Nanobody design against a bacterial dinitrogenase iron-molybdenum cofactor biosynthesis domain-containing protein

The target, possibly one domain of a larger protein, has this sequence: MKVAIPIFGPRVSPRFDYAPGLLLFKLEDGKVVESEKFSLQAWDRLQRMQKLHDLGVQTLICGGIDGHSARILSDSGIRVIAWVAGEAEEAMRCFLRGKLRPGVELCPRCRRGQRRGRRFPWE

The starting design is a 124-residue nanobody: QVQLVESGGGLVQPGGSLRLSCAASGFSVSTSNMGWFRQDPGKEREFVAALSDDGNLPAYADSVKGRFTISRDNAKNTLYLQMNNPKPEDTAVYYCARARENTWSVREEKYEYWGQGTQVTVSS

A model of the two together, with the target as the first chain:
Amino acid sequence: MKVAIPIFGPRVSPRFDYAPGLLLFKLEDGKVVESEKFSLQAWDRLQRMQKLHDLGVQTLICGGIDGHSARILSDSGIRVIAWVAGEAEEAMRCFLRGKLRPGVELCPRCRRGQRRGRRFPWE
Amino acid sequence: QVQLVESGGGLVQPGGSLRLSCAASGFSVSTSNMGWFRQDPGKEREFVAALSDDGNLPAYADSVKGRFTISRDNAKNTLYLQMNNPKPEDTAVYYCARARENTWSVREEKYEYWGQGTQVTVSS
Repeated sequence: MKVAIPIFGPRVSPRFDYAPGLLLFKLEDGKVVESEKFSLQAWDRLQRMQKLHDLGVQTLICGGIDGHSARILSDSGIRVIAWVAGEAEEAMRCFLRGKLRPGVELCPRCRRGQRRGRRFPWE
Repeated sequence: QVQLVESGGGLVQPGGSLRLSCAASGFSVSTSNMGWFRQDPGKEREFVAALSDDGNLPAYADSVKGRFTISRDNAKNTLYLQMNNPKPEDTAVYYCARARENTWSVREEKYEYWGQGTQVTVSS
């Protein structure tokens, strides 16, 4: 299974259509076996969506995305988990645990059970 | 120019511990995806552990998970493998490796640079 995350540095990009980079994760038996970074700097919105298709992406984890783009991706068979904020690797970790939801705010200082839908990090 | 030199191998008793070191030169471990592999004579080389370039994504083979820990020291430009509670089946030549640019993987074919290896022998 292939999961993609548009990134800005180490974080999930706040905007799908302006993300400078993409992390592609390859999963086997529920484990990450490979990841690869791509530059998206040279590509417009349609080219970005075509890239996701060409890579065989099955799930997109992203930040802000317009409804039209989300619908096009969903109609093409890509599961879209939108409005995720935080570090991309943490988003992937939450996804693997089956706990990633739209609108979740990831915190690098959060511990097991401490992120009960709150928007603020807890220590 | 790029070099990887493993050290710290040797004889260890079951239930003991050993730390392997991989000194890197010609590049920075802090910007590289790196891993440990091992091989017995006559067998295929197998994945042991991998660490992402920012140090936040470790992965382990099931056979070593919970016993081995991959880590690094950026100031010493060195990758480590801490081997706790080794078993006789962990006996092998251990190799440090660096993956190709922008790629993290558990697969050996994604690794471009390899050390010469260090022998670890776990007494039976």

The nanobody's CDR3 lies along a target strand, with binder N102, W104 and V106 making backbone hydrogen bonds to target K37, S35 and V33. Binder D53 in CDR2, D62 in the framework, and R107 and K110 in CDR3 form salt bridges with target K37, K31, E28 and E34, respectively. Numbering runs sequentially along each chain, not by an antibody scheme.

All structures and binding changes here are computational predictions, not observations. Each candidate is made from, and compared with, the best design so far, called the template. Replacements are always in the binder.

Candidate 1 carries D54→H/T103→Y/S105→M. In the template, D54 sits near the like charge of target E89, T103 grazes target E34, S35 and E36, and S105 hydrogen-bonds to target E34 and the V33 backbone. Under these replacements, predicted affinity goes down sharply. The model cannot place the binder reliably, so there are no contacts to interpret. Losing the serine's hydrogen bonds is one possible cause. The template stays.

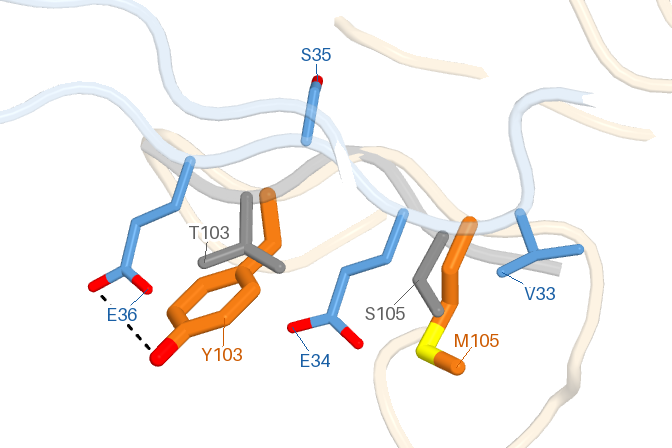
S105→M and T103→Y beside target V33 to E36, with old side chains gray, new ones orange and target residues blue. Only one of the repeated predictions is pictured each time, with dashes for its possible hydrogen bonds; some don't hold up in repeat predictions, and the text doesn't count them.

Candidate 2 carries T103→I/V106→I/K110→A, all in CDR3. T103 has only glancing contacts, V106 packs against target V33, and K110 pairs with target E34. In this binder, the set is predicted to boost binding. I103 now rests on target E34 and E36, I106 keeps the valine's contacts, and A110 gives up the salt bridge. Isoleucine suits an extended strand and can cover the nonpolar stems of glutamates, which may outweigh the lost charge pair. This becomes the template.

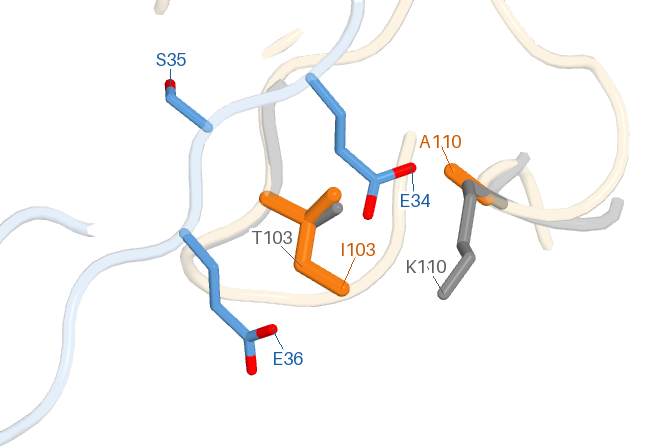
T103→I and K110→A near target E34, S35 and E36.

Candidate 3 carries G55→I/P58→I, at CDR2 positions with no lasting target contact. The pair is likely, relative to the template, beneficial for binding. I55 reaches target P10 and L23, while I58 stays off the interface. Binder D54 also gains a salt bridge with target K37, and binder W104 settles against target S35. Covering a hydrophobic patch that glycine could not reach is a plausible reason, though I58 may help shape the loop. Both replacements are carried forward.

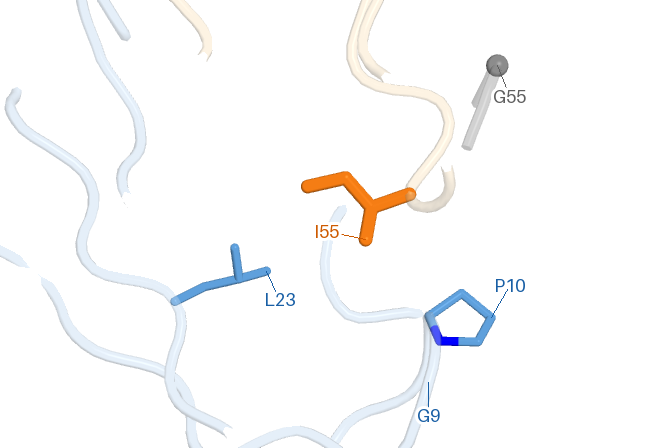
G55→I near target G9, P10 and L23, with the old binder laid onto the new pose.

Candidate 4 carries L57→G/N102→K. L57 leans on target E89 in a helix, and N102 packs against target K37 as well as bonding to its backbone. Predicted binding with this pair worsens. G57 loses its contact, K102 keeps both of the asparagine's, and the pose shifts. Binder N56 gains a hydrogen bond to target S35, but binder W104 stops packing there. The missing leucine and a positive charge beside K37 could each contribute. Neither is kept.

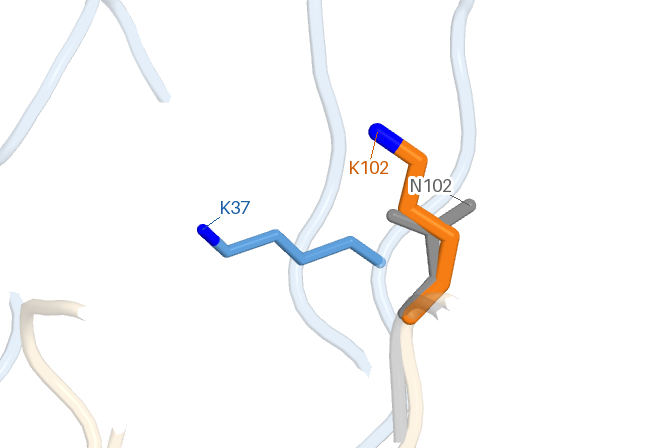
N102→K next to target K37.

Candidate 5 carries L57→F/R107→G. L57 touches target E89, and R107 forms the salt bridge with target E28. The complex bearing these replacements is likely looser than with the template. F57 keeps E89 and adds target V32, but G107 only brushes target V33, and binder W104 again loses its packing on target S35. The ring's added contact apparently cannot make up for the lost charge pair, or the ring may itself disturb the fit. The template is unchanged.

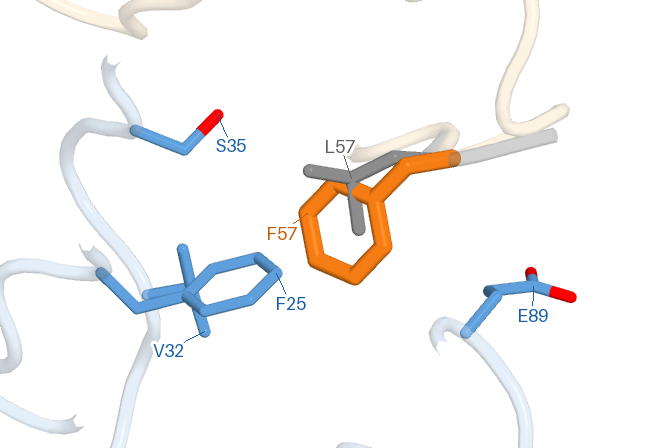
L57→F among target F25, V32, S35 and E89.

Candidate 6 carries L57→G/N102→S, at the positions that pack against target E89 and K37. As for this pair, the binder ends up binding worse in the model. G57 leaves the interface, S102 retains only the backbone bond, and binder W104 loses its packing on target S35. That last loss accompanies both glycine and phenylalanine at 57, suggesting that the leucine helps seat the binder, although it is never replaced alone. The pair is dropped.

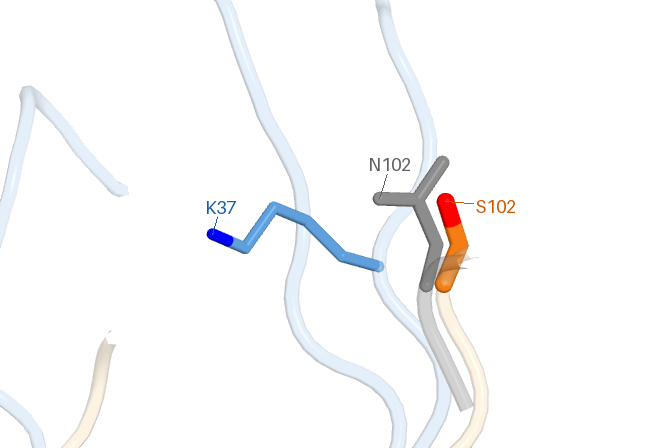
N102→S beside target K37, with the old binder laid onto the new pose.

Candidate 7 carries D53→F/D54→R/R107→K. Both aspartates form salt bridges with target K37, and R107 forms one with target E28. Under these replacements, computed affinity goes down. K107 preserves its bridge, but F53 makes no lasting contact and R54 puts a positive charge against K37. Trading attraction for repulsion around that lysine is the likeliest explanation. The template stands.

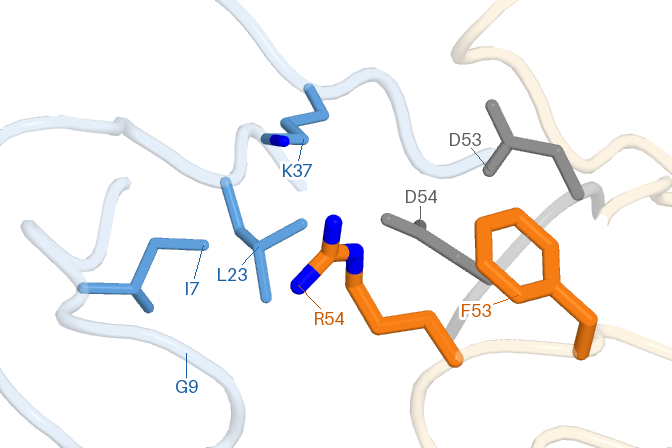
D54→R and D53→F near target I7, G9, L23 and K37.

Candidate 8 carries I103→T/I106→F. I103 covers target E34 and E36, while I106 packs against target V33 and bonds to its backbone. In this binder, the pair is predicted to reduce binding greatly. T103 makes only slight contact, and F106 still touches V33 but loses the backbone bond. The bulky ring may pry the strands apart just as the packing at 103 is withdrawn. Both isoleucines stay.

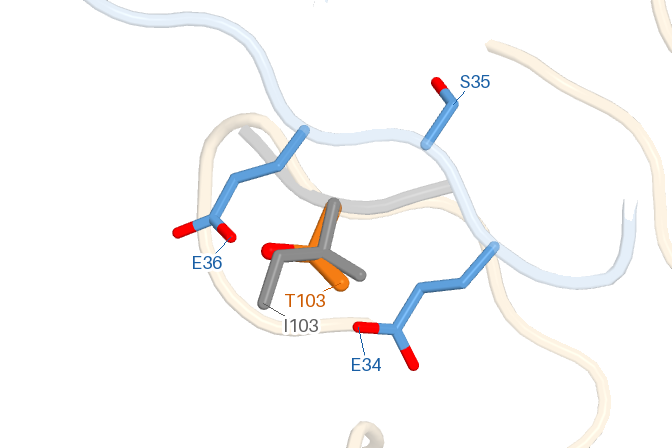
I103→T over target E34, S35 and E36.

Candidate 9 carries I55→L/S105→N. I55 sits on target P10 and L23, and S105 hydrogen-bonds to target E34 and the V33 backbone. The pair is likely, relative to the template, strongly detrimental to binding. L55 comes away from the patch, and N105 keeps E34 but loses the bond to V33. Asparagine is polar too, but its longer side chain probably cannot reproduce the geometry of serine's hydroxyl. Neither replacement is adopted.

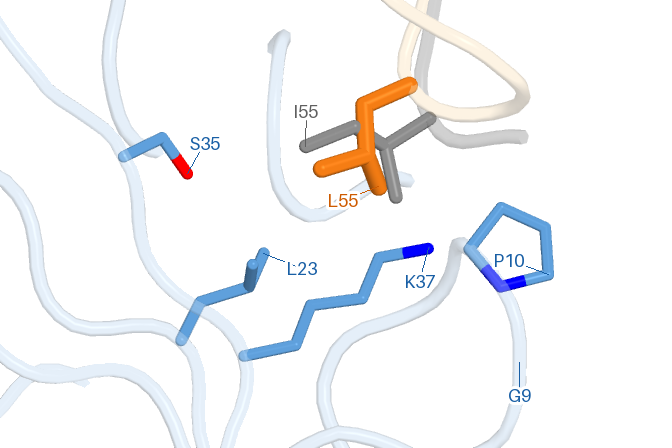
I55→L near target G9, P10, L23, S35 and K37.

Candidate 10 carries D54→Y/N102→D/I103→L. D54 and N102 both engage target K37, and I103 spans target E34 and E36. Predicted binding with this set holds about steady. Y54 exchanges its salt bridge for packing on target L23 and K37, D102 adds a bridge to K37, and L103 keeps only E36. Gains and losses seem to cancel, hinting that the lysine can take an acidic partner from either loop. The template is retained.

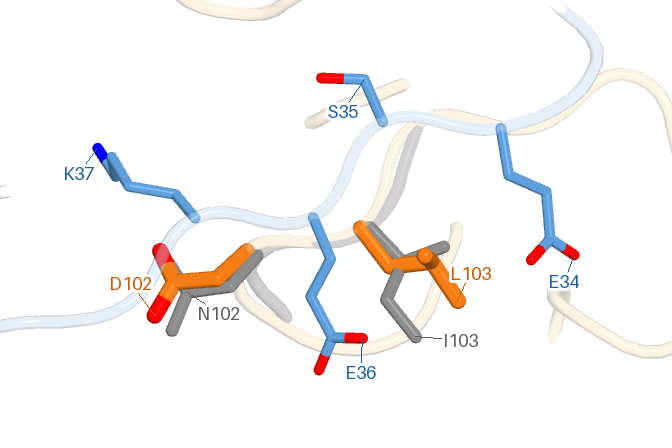
N102→D and I103→L along target E34 to K37.

Candidate 11 carries S30→R/N56→G. S30 in CDR1 has no stable target contact, and N56 in CDR2 by now only skims target E89. The complex bearing these replacements is likely tighter than with the template. Neither new residue gains a contact, but binder L57 now reaches target F25. Glycine may let the loop bend into that position, though the contacts give no direct explanation and R30 may also matter. This becomes the template.

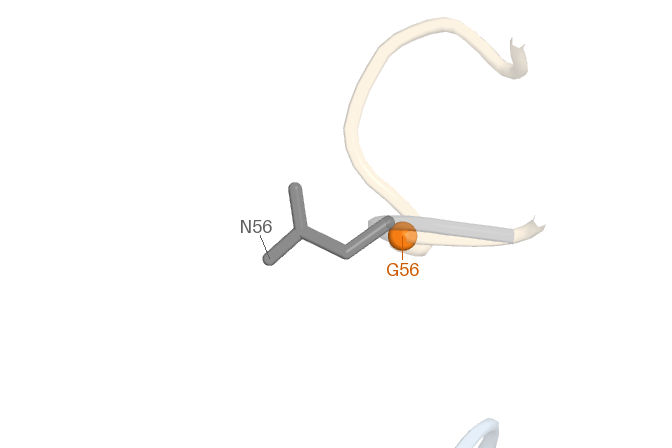
N56→G, with no target residue close enough to be drawn.

Candidate 12 carries R30→S/G56→N/N102→G. R30 is off the interface, G56 grazes target E89, and N102 lies against target K37. As for this set, the binder is expected to end up binding worse. Binder L57 loses target F25, and G102 keeps only its backbone bond. The F25 contact thus comes and goes with the R30 and G56 pair, but the lost side chain at 102 may share the cost. The template is unchanged.

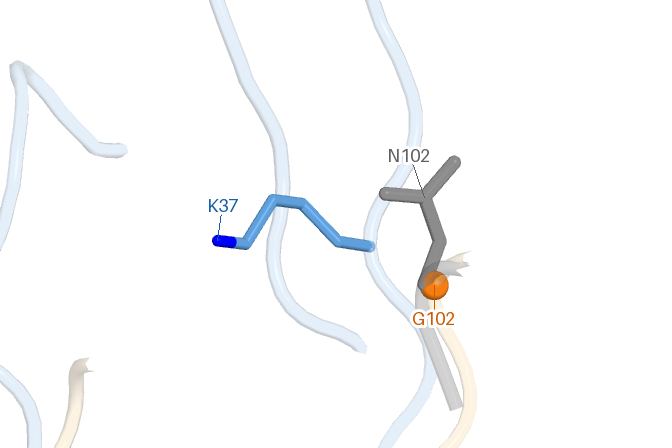
N102→G next to target K37.

Candidate 13 carries L57→S/S105→R. L57 packs against target F25 and E89, and S105 bonds to target V33 and E34. Under these replacements, predicted affinity goes down steeply. No dependable pose emerges. Arginine might seem a good partner for E34, but it may be too long for the serine's place, and the leucine's hydrophobic side chain is removed at the same time. Both are discarded.

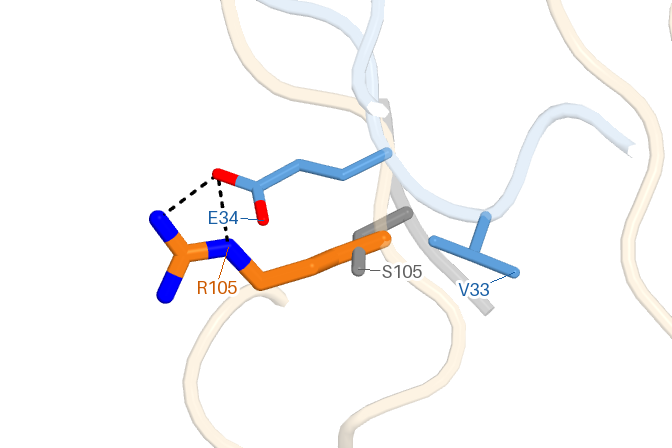
S105→R beside target V33 and E34.

Candidate 14 carries D53→E/I55→V/S105→N. D53 pairs with target K37, I55 now touches only target L23, and S105 bonds to target V33 and E34. In this binder, the set reduces modelled binding severely. E53 keeps the salt bridge, but V55 loses L23, N105 again misses the V33 backbone, and binder D54 comes near the like charge of target E89. The shorter side chain at 55 and the lost hydrogen bond are both plausible causes. The template stays.

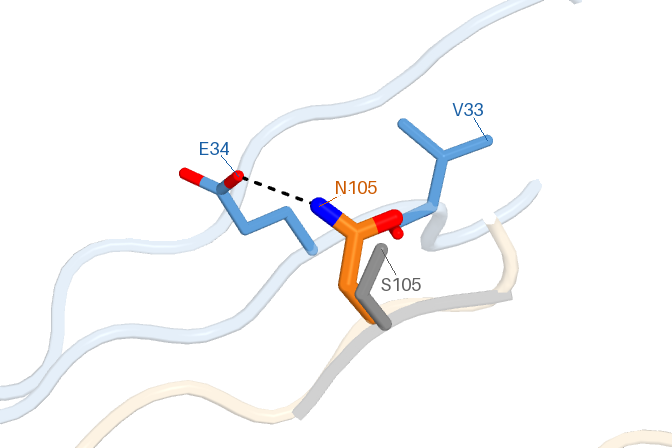
S105→N beside target V33 and E34, with the old binder laid onto the new pose.

Candidate 15 carries I55→L/N102→D/W104→Y. I55 touches target L23, N102 lies against target K37, and W104 packs across target V32, E34 and S35. The set is likely, relative to the template, very detrimental to binding. L55 reaches target P10, L23 and K37 this time, and D102 keeps the asparagine's contacts without adding a salt bridge. Y104 retains only its backbone bond to S35, and binder S105 loses its bond to target V33. Since 55 and 102 stay engaged, the smaller ring at 104 is the main suspect. The set is not adopted.

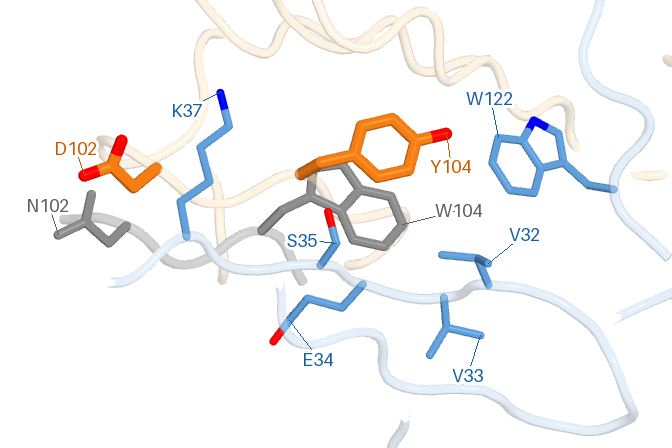
W104→Y and N102→D near target V32 to S35, K37 and W122.

The best design overall is candidate 11, which carries S30→R/G55→I/N56→G/P58→I/T103→I/V106→I/K110→A relative to the start. It is predicted to bind far better than the starting design, and its interface is modelled with confidence.

Its sequence is: QVQLVESGGGLVQPGGSLRLSCAASGFSVRTSNMGWFRQDPGKEREFVAALSDDIGLIAYADSVKGRFTISRDNAKNTLYLQMNNPKPEDTAVYYCARARENIWSIREEAYEYWGQGTQVTVSS

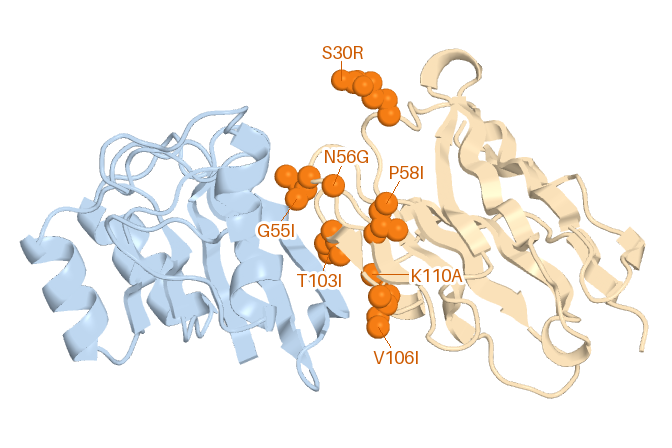
The whole final complex, with the target pale blue, the binder pale orange and side chains that differ from the start as orange spheres.

The predictions favor a CDR3 that pairs with the target strand from V32 to K37 through backbone bonds at binder 102, 104 and 106. On that scaffold they favor aliphatic side chains at 103 and 106, tryptophan's broad ring at 104, and serine's small hydroxyl at 105. In CDR2 they favor isoleucine at 55 for target L23 and leucine at 57 for target F25 and E89, possibly helped by glycine between them. Target K37 appears to want acidic partners, supplied by binder D53 and D54, while binder R107 and D62 match target E28 and K31.

Replacements are always tested in groups, so single-position preferences remain inferences. With that caution, the predictions argue against positive charge beside target K37, a ring at binder 106, a smaller side chain at 55, 57 or 104, and losing the charge at 107. Above all, they argue against enlarging binder S105, since every candidate that does so is predicted to bind far worse.